# Side-chain changes in a nanobody modelled against a bacterial monooxygenase

An arginine on a loop of the target, a bacterial monooxygenase, offers a binder both a positive charge and a long side chain to pack against. Beside it lie strands bearing aromatic and aliphatic residues and a second arginine. The binder is a nanobody (VHH) of 118 residues.

Target sequence: MTAGPSSFDAVGPVLETGEVGRAIAEAIQKRHAGAQVLDRGAYLRVFVPGRCVVRTADVEELLGRPLDLPGDLERVMPSFKGTLTIDPRGDEIVWAFRERR

Starting nanobody: QVQLQESGGGLVQAGGSLRLSCAASGTLSSDSDMGWYRQAPGKEREFVATIYYNGSILYADSVKGRFTISRDNAKNTVYLQMNSLKPEDTAVYYCAVELFGIDYTMYWGQGTQVTVSS

Co-folded model of the target and the binder:
């Protein structure tokens, strides 16, 4: 038996179940064909192979209201895999393994 | 494969305390989340608490402030300190482990009965 080839490089958030968490998970799923969302009851575990990117505007469209980053994300994201980056303008949220420079 | 061994359940009066333990054996990496769920008769299994691999913790609202989860990574053991117990806390409590990078299946213990009498 062999593990799947991408299982060790998946990244993404753990999101508390609720309006904001589900909107983020849905926005990720719409953007990433390889996304997995595992419902653990009180939280959603979201995995995307390699790099997980979500646009703030896409989440806001699903919510019908603005997000205040990073605070709104931190309130619903108890954990994540990878390195979290939010661009300086707050337009994109990225979970990825950091590349060295 | 992960095997989970729970202990610490029992009968306790309302307002009392219990401490549950769950030792994980087998192939367990540092990239694991460990937690507790419970199931009362006639109800679906519900989340109680998880401690994530990065040390962050999530509690169900119904137990927040009364229950404390912790883990000892050297022993691959997760604990649940349950204080101020209420009759509605009566349930079978299940230890759960989720491993990153191999599969996304939760591994479950056999459960330990907690009964809180009024």
């Amino acid at each position: 038996m062999t593990a799947g080839p991408s299982s060790f490089d998946a990244v993404g958030p753990v999101l508390e179940t609720g309006e904001v968490g589900r909107a983020i998970a849905e926005a990720i799923q719409k953007r990433h064909a390889g996304a997995q969302v595992l419902d653990r009851g009180a939280y959603l575990r979201v995995f995307v192979p390699g790099r997980c990117v979500v646009r703030t505007a896409d989440v806001e469209e699903l919510l019908g209201r603005p997000l205040d980053l990073p605070g709104d994300l931190e309130r619903v994201m108890p954990s994540f895999k990878g390195t979290l980056t939010i661009d300086p303008r707050g337009d994109e949220i990225v979970w990825a393994f950091r590349e060295r420079r | 494969q992960v095997q989970l061994q729970e202990s610490g359940g029992g009968l306790v009066q309302a307002g009392g305390s219990l401490r549950l333990s769950c030792a994980a054996s087998g192939t367990l990496s540092s990239d694991s989340d460990m937690g507790w769920y419970r199931q009362a008769p006639g109800k679906e299994r519900e989340f109680v608490a998880t401690i994530y691999y990065n040390g962050s913790i999530l509690y169900a609202d119904s137990v927040k402030g009364r229950f404390t989860i912790s883990r000892d990574n050297a022993k691959n053991t997760v604990y649940l300190q349950m204080n101020s117990l209420k009759p509605e806390d009566t349930a079978v409590y299940y230890c759960a482990v989720e491993l990153f990078g191999i599969d996304y299946t939760m591994y479950w213990g056999q459960g330990t009965q907690v009964t809180v009498s009024s």

Residues are numbered sequentially along each chain, without an antibody numbering scheme. All structures are computed, as is every verdict on whether a change helps, harms or leaves binding alone.

In the starting model, the binder's CDR3 lies against target R40, R45, L38 and F47, while its CDR2 covers target V14, E16, Y43, P78 and S79. In CDR1, D31 and D33 form salt bridges with target K81 and R45, respectively. Each mutant is made from and compared with the template, the best design so far, which is initially the starting nanobody. All changes are to the binder.

## 1. E98→H and G101→L

In CDR3, E98 forms salt bridges with target R40 and R45, and the backbone of G101 hydrogen-bonds to target S7. The mutant is predicted to destabilize the complex severely, and the template stays. No reliable pose emerges. Histidine probably cannot replace a negative charge between arginines, and leucine may restrict the loop.

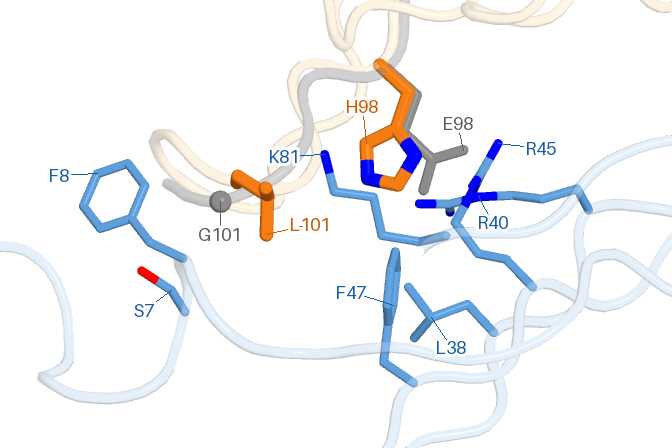
E98→H and G101→L laid onto the template's pose near target S7, R40 and R45, with old side chains gray, new ones orange and target residues blue. In every panel, a dashed line is a polar contact in that particular model; only those that persist from model to model count as bonds in the text.

## 2. E98→D, Y104→I and M106→F

Alongside E98 and its arginine partners, Y104 packs against target L38 and F47, and M106 against target R40. The modelled interaction gets weaker, so none of the changes is kept. The mutant's placement is uncertain. Aspartate keeps the charge but may lack the reach, while isoleucine gives up a flat ring and phenylalanine adds rigid bulk.

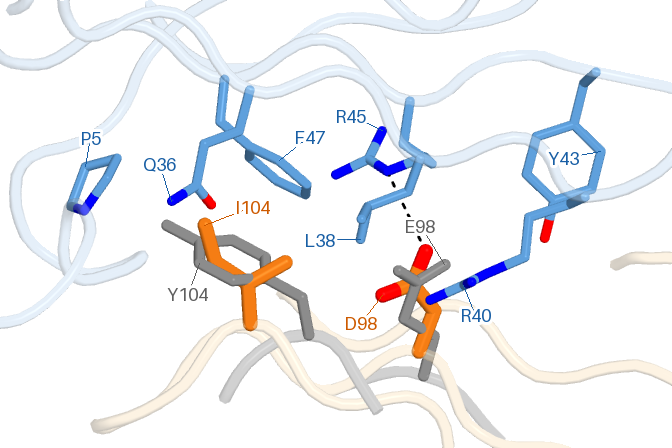
Y104→I and E98→D with target L38, R40, R45 and F47.

## 3. F100→Y and Y104→F

F100 in CDR3 rests against target R45, F47 and K81, and Y104 against target L38 and F47. Together the changes are predicted to be neutral, and the template is unchanged. Y100 gains a hydrogen bond to R45 but loses target F47, while F104 keeps target F47 but loses L38. Both positions remain aromatic, and the gains and losses may cancel.

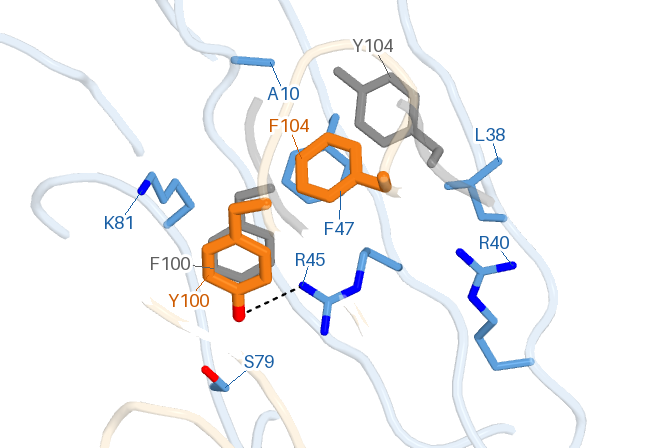
Y104→F and F100→Y with target L38, R45, F47 and K81.

## 4. Y52→F, Y53→I and I102→G

In CDR2, Y52 packs against target V14, Y43, P78 and S79, and Y53 hydrogen-bonds to the backbone of target F80. I102 in CDR3 only grazes target A3 and S7. This combination is predicted to be beneficial and becomes the template.

F52 keeps the same partners, while I53 and G102 contribute little direct contact. Binder N54 now hydrogen-bonds to the backbone of P78 and touches S79, though D31 loses its salt bridge. The largely nonpolar patch around position 52 may suit a ring without a hydroxyl, but no single change can be credited.

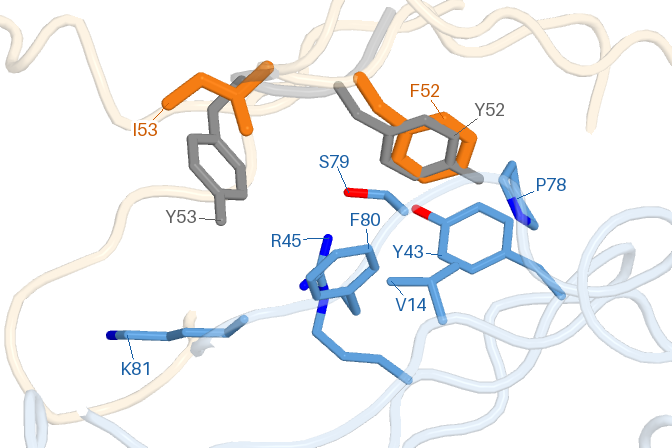
Y52→F and Y53→I with target V14, Y43, P78, S79 and F80.

## 5. E98→K and Y104→T

E98 still pairs with target R40 and R45, while Y104 lies against target F47 and bonds to R40 through its backbone. A much weaker interaction is predicted, and the template stands. The mutant has no dependable pose. Lysine would probably repel the arginines, and threonine offers far less packing surface than tyrosine.

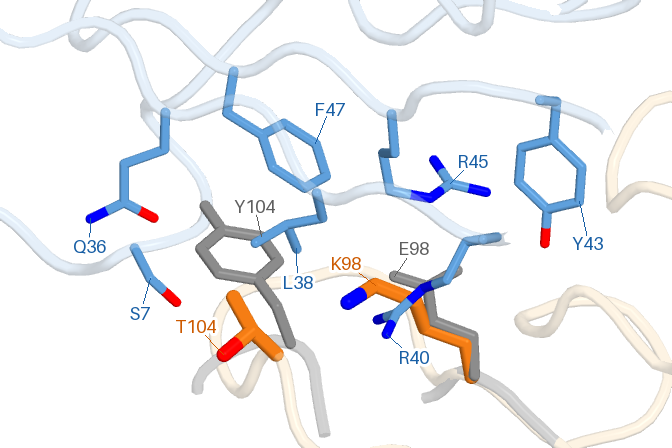
E98→K and Y104→T laid onto the template's pose near target R40, R45 and F47.

## 6. L58→A and Y104→I

L58 in CDR2 packs against target E16, A42 and Y43, and Y104 against target F47. The pair is predicted to be strongly deleterious and is discarded. The model cannot place this mutant with confidence. Shrinking both side chains plausibly loosens the packing under two loops at once.

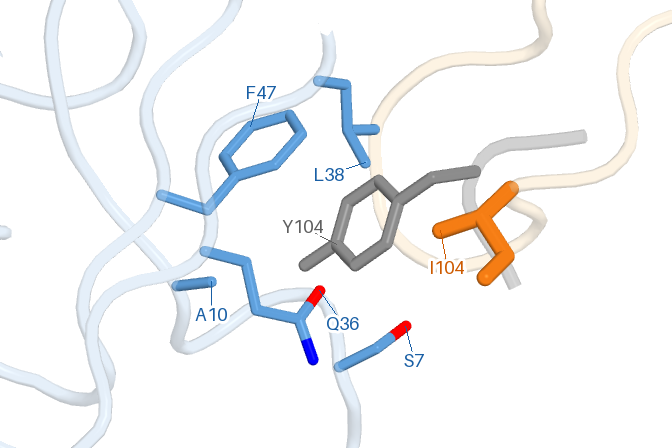
Y104→I laid onto the template's pose near target L38 and F47.

## 7. L58→A and Y104→V

Alanine again replaces the leucine beside target Y43, and valine now replaces the tyrosine on target F47. These changes are predicted to destabilize the complex greatly, leaving the template in place. Again no pose is trustworthy. A small branched side chain may be a poor substitute for the ring, but the shared L58→A could account for both this result and the previous one.

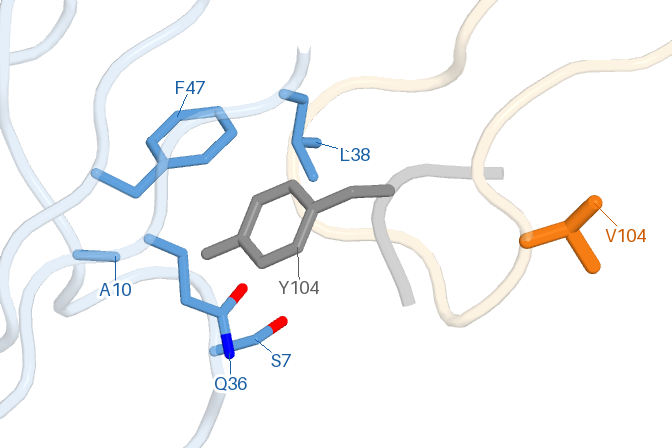
Y104→V laid onto the template's pose near target L38 and F47.

## 8. S56→N and M106→D

S56 in CDR2 touches target P78 and hydrogen-bonds to its backbone, and M106 in CDR3 leans on target R40. The modelled interaction gets much stronger, and both changes enter the template.

N56 preserves the serine's contacts, while D106 forms a salt bridge with R40 and hydrogen-bonds to the backbone of target T2. Elsewhere, binder Y37 gains a hydrogen bond to R40 and binder T50 one to target Y43, though N54 leaves S79. Giving R40 another acidic partner is the likeliest explanation, although D106 is not tested alone.

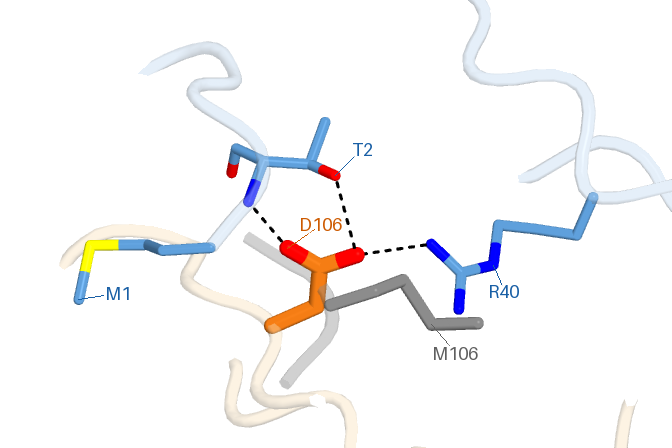
M106→D with target M1, T2 and R40.

## 9. N54→L and D106→V

N54 hydrogen-bonds to the backbone of target P78, and D106 engages target R40 and T2. The mutant is predicted to be highly deleterious and is set aside. L54 merely brushes target F80, and V106 packs against R40 without a salt bridge. Binder T50 and D103 also lose their contacts with target Y43 and S6, respectively. Nonpolar side chains apparently cannot make up for the lost polar bonds.

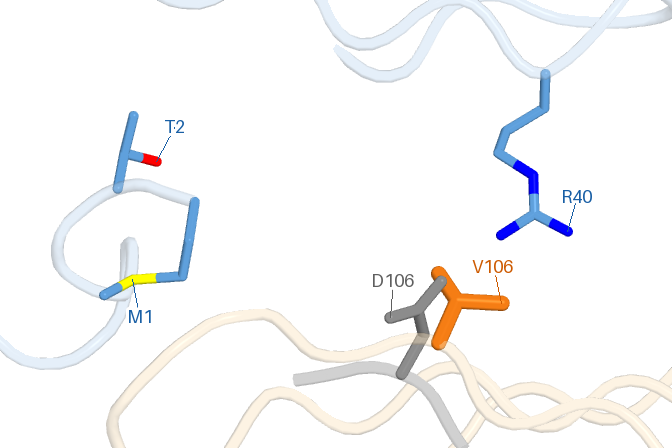
D106→V with target M1, T2 and R40.

## 10. T50→P, N56→L and G102→D

In CDR2, T50 hydrogen-bonds to target Y43 and N56 to the backbone of target P78. The backbone of G102 now bonds to target S7 and F8. Predicted binding falls sharply, and the template is retained. With no credible pose, the cause is uncertain. Proline may distort the start of CDR2, and aspartate may disfavor the backbone shape that glycine allows.

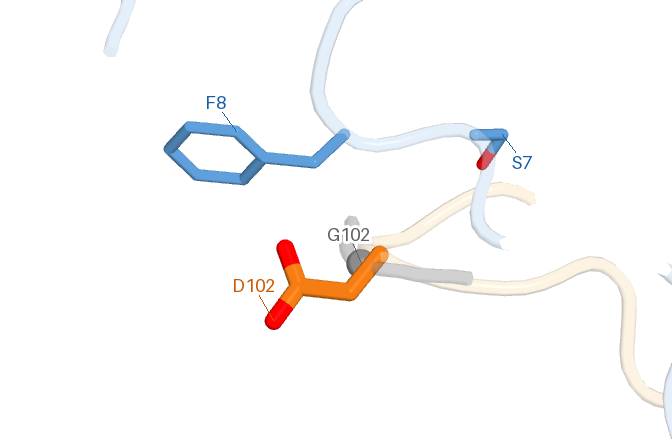
G102→D with target S7 and F8.

## 11. F52→W, N56→G and Y104→W

F52 sits among target V14, Y43, P78 and S79, and N56 bonds to P78. In this template Y104 packs against target L38, R45 and F47 and hydrogen-bonds to R40. The set is predicted to destabilize the complex markedly and is not carried forward.

W52 keeps its partners, but G56 scarcely reaches P78, and W104 loses both arginines. Binder F47, T50 and N54 lose interactions with target Y43 or P78, although D31 regains its salt bridge and F100 reaches target S7. The larger rings may push their neighbors out of position.

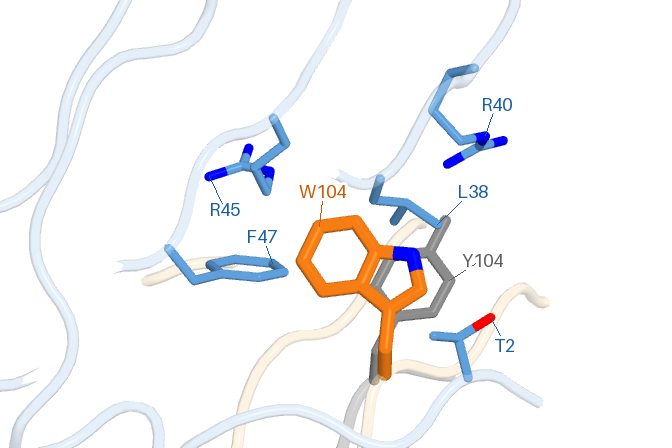
Y104→W with target L38, R40, R45 and F47, the template laid onto the mutant's pose.

## 12. N56→S and G102→M

N56 hydrogen-bonds to the backbone of target P78, while the backbone of G102 bonds to target S7 and F8. The changes are predicted to stabilize the complex, and this mutant becomes the template.

The restored S56 makes the same contacts as asparagine, and M102 only skims F8. Binder D31 recovers its salt bridge with target K81, while F100 loses a backbone hydrogen bond to K81 and D103 leaves target S6. These contacts do not clearly explain the gain.

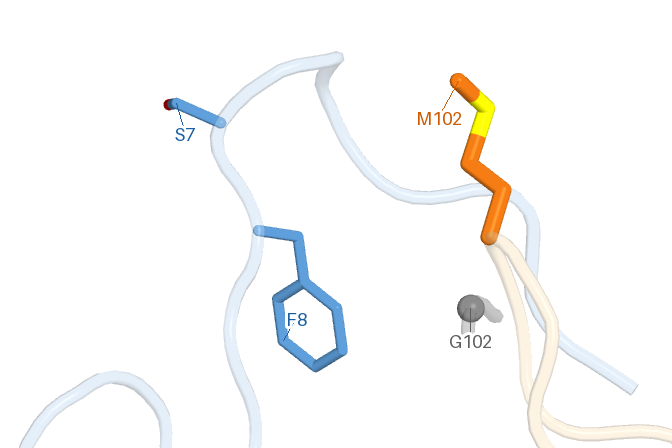
G102→M with target S7 and F8.

## 13. F52→L and L58→Y

F52 and L58 both pack against target Y43, with F52 also covering V14, P78 and S79, and L58 covering E16 and A42. The modelled interaction gets far weaker, so the template holds. No convincing pose is found. Leucine may underfill the space at 52 while tyrosine crowds that at 58.

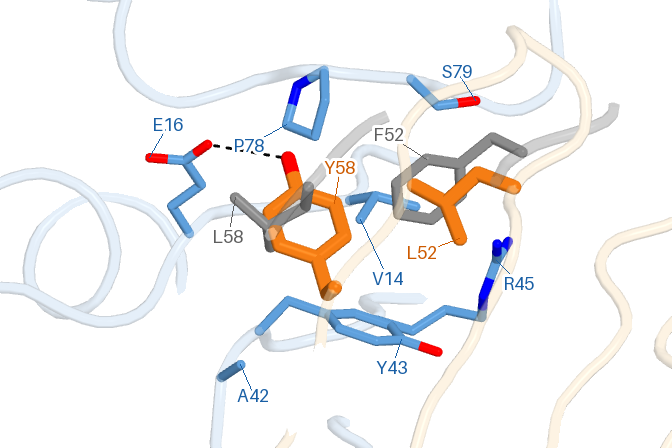
L58→Y and F52→L with target V14, E16, A42, Y43 and P78.

## 14. M102→F and T105→M

In CDR3, M102 lightly contacts target F8, and T105 has no consistent target partner. The mutant is predicted to be strongly deleterious and is dropped. The pose shifts, with F102 packing against target F97 and R100 and M105 still unengaged. Binder D31, Y37 and F100 lose their links to target K81, R40 and F47, respectively. The new ring may favor another surface at the expense of the established one.

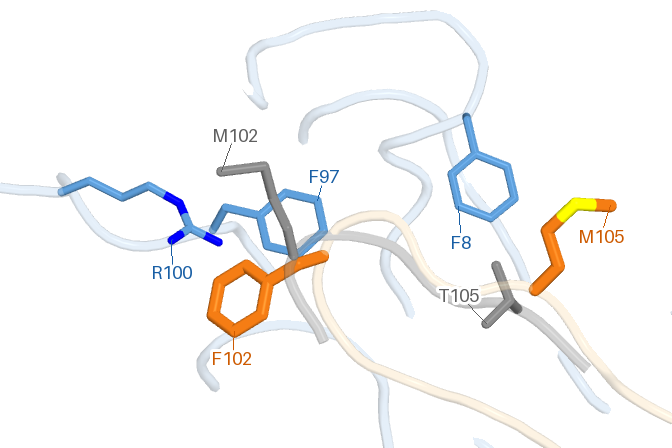
M102→F and T105→M with target F8, F97 and R100, the template laid onto the mutant's pose.

## 15. S56→I and D103→E

S56 packs and hydrogen-bonds against target P78, while D103 in CDR3 grazes target G4. The modelled interaction stays about the same, and the template is kept. I56 retains the packing without the hydrogen bond, and E103 just reaches target F8. That bond therefore seems dispensable, perhaps because nonpolar contact with the proline compensates.

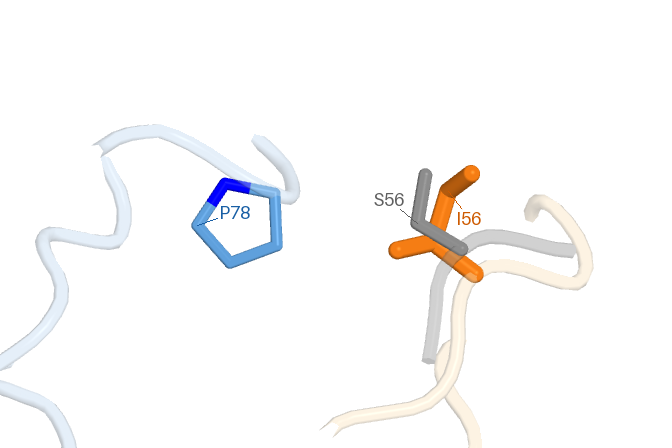
S56→I with target P78.

## 16. F52→L and T105→R

F52 covers the patch around target V14 and Y43, whereas T105 makes no lasting target contact. A large destabilization is predicted, and neither change is adopted. The pose is unresolved. Both mutants carrying L52 fare poorly, suggesting a need for the ring, though R105 also adds positive charge near an arginine-rich site.

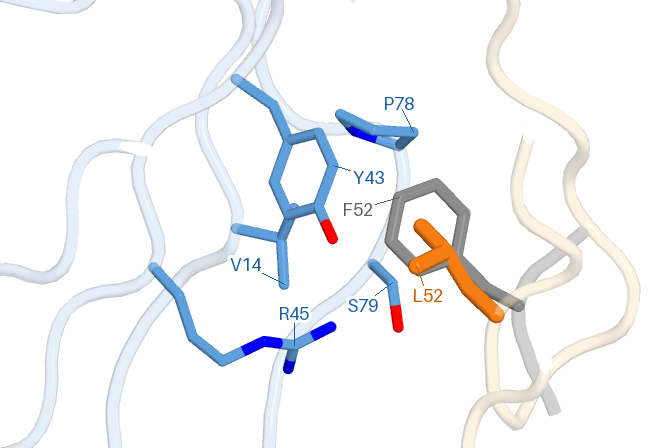
F52→L with target V14, Y43, P78 and S79.

## 17. L58→V and D103→G

L58 packs against target E16, A42 and Y43, and D103 is marginally in contact with target G4. The pair is predicted to be deleterious, and the template remains. V58 keeps Y43 and touches target P78 but loses E16 and A42, while G103 grazes target F8. Binder D31 and D33 gain contacts with target K81, but E98 loses its packing against R40. Valine is probably too short to span leucine's patch.

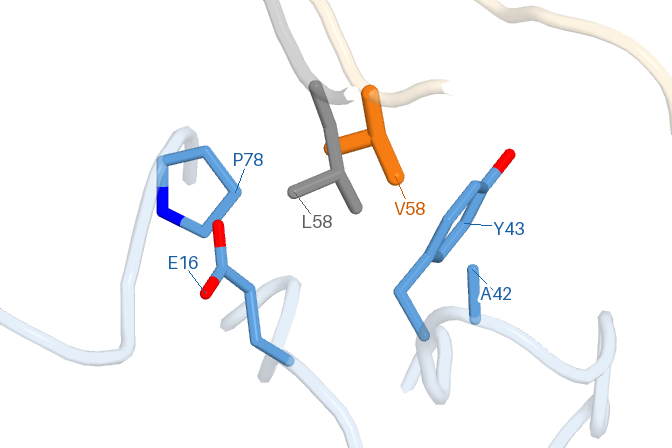
L58→V with target E16, A42, Y43 and P78.

## What the predictions favor

The best design is mutant 12, which differs from the starting nanobody by Y52→F, Y53→I, I102→M and M106→D. It is predicted to bind far more strongly than the start, with a confidently modelled interface.

Final nanobody: QVQLQESGGGLVQAGGSLRLSCAASGTLSSDSDMGWYRQAPGKEREFVATIFINGSILYADSVKGRFTISRDNAKNTVYLQMNSLKPEDTAVYYCAVELFGMDYTDYWGQGTQVTVSS

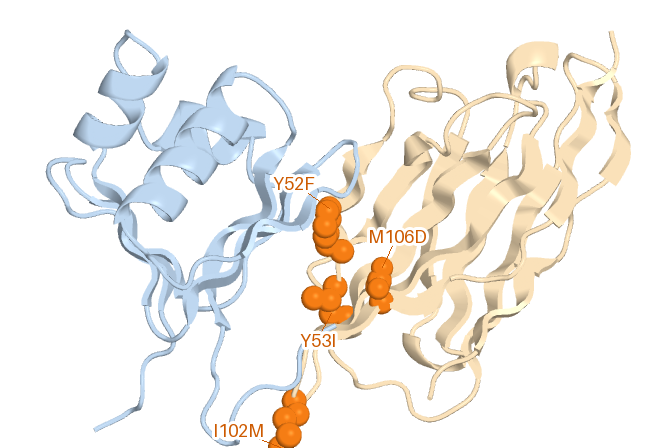
The final complex, with the target pale blue, the binder pale orange and side chains that differ from the start as orange spheres.

Because every mutant combines changes, preferences at single positions are inferences. The predictions favor acidic side chains facing the target's basic residues: binder E98 between R40 and R45, D106 on R40, D33 on R45 and D31 on K81. They also favor aromatic rings at binder 100 and 104 over target R45 and F47, with phenylalanine and tyrosine both appearing tolerable.

Around target Y43 and P78, the favored binder residues are phenylalanine at 52, leucine at 58 and the framework's F47. Hydrogen bonds from binder T50 to Y43, N54 to P78 and Y37 to R40 support this packing. Position 56 is more permissive, accommodating serine, asparagine or isoleucine.

The predictions argue against shortening, neutralizing or reversing the acid at 98, removing the acid at 106, and replacing the rings at 52 and 104 with smaller side chains or tryptophan. Resizing L58 is also disfavored, as is a bulky ring at 102, which may draw the binder out of position.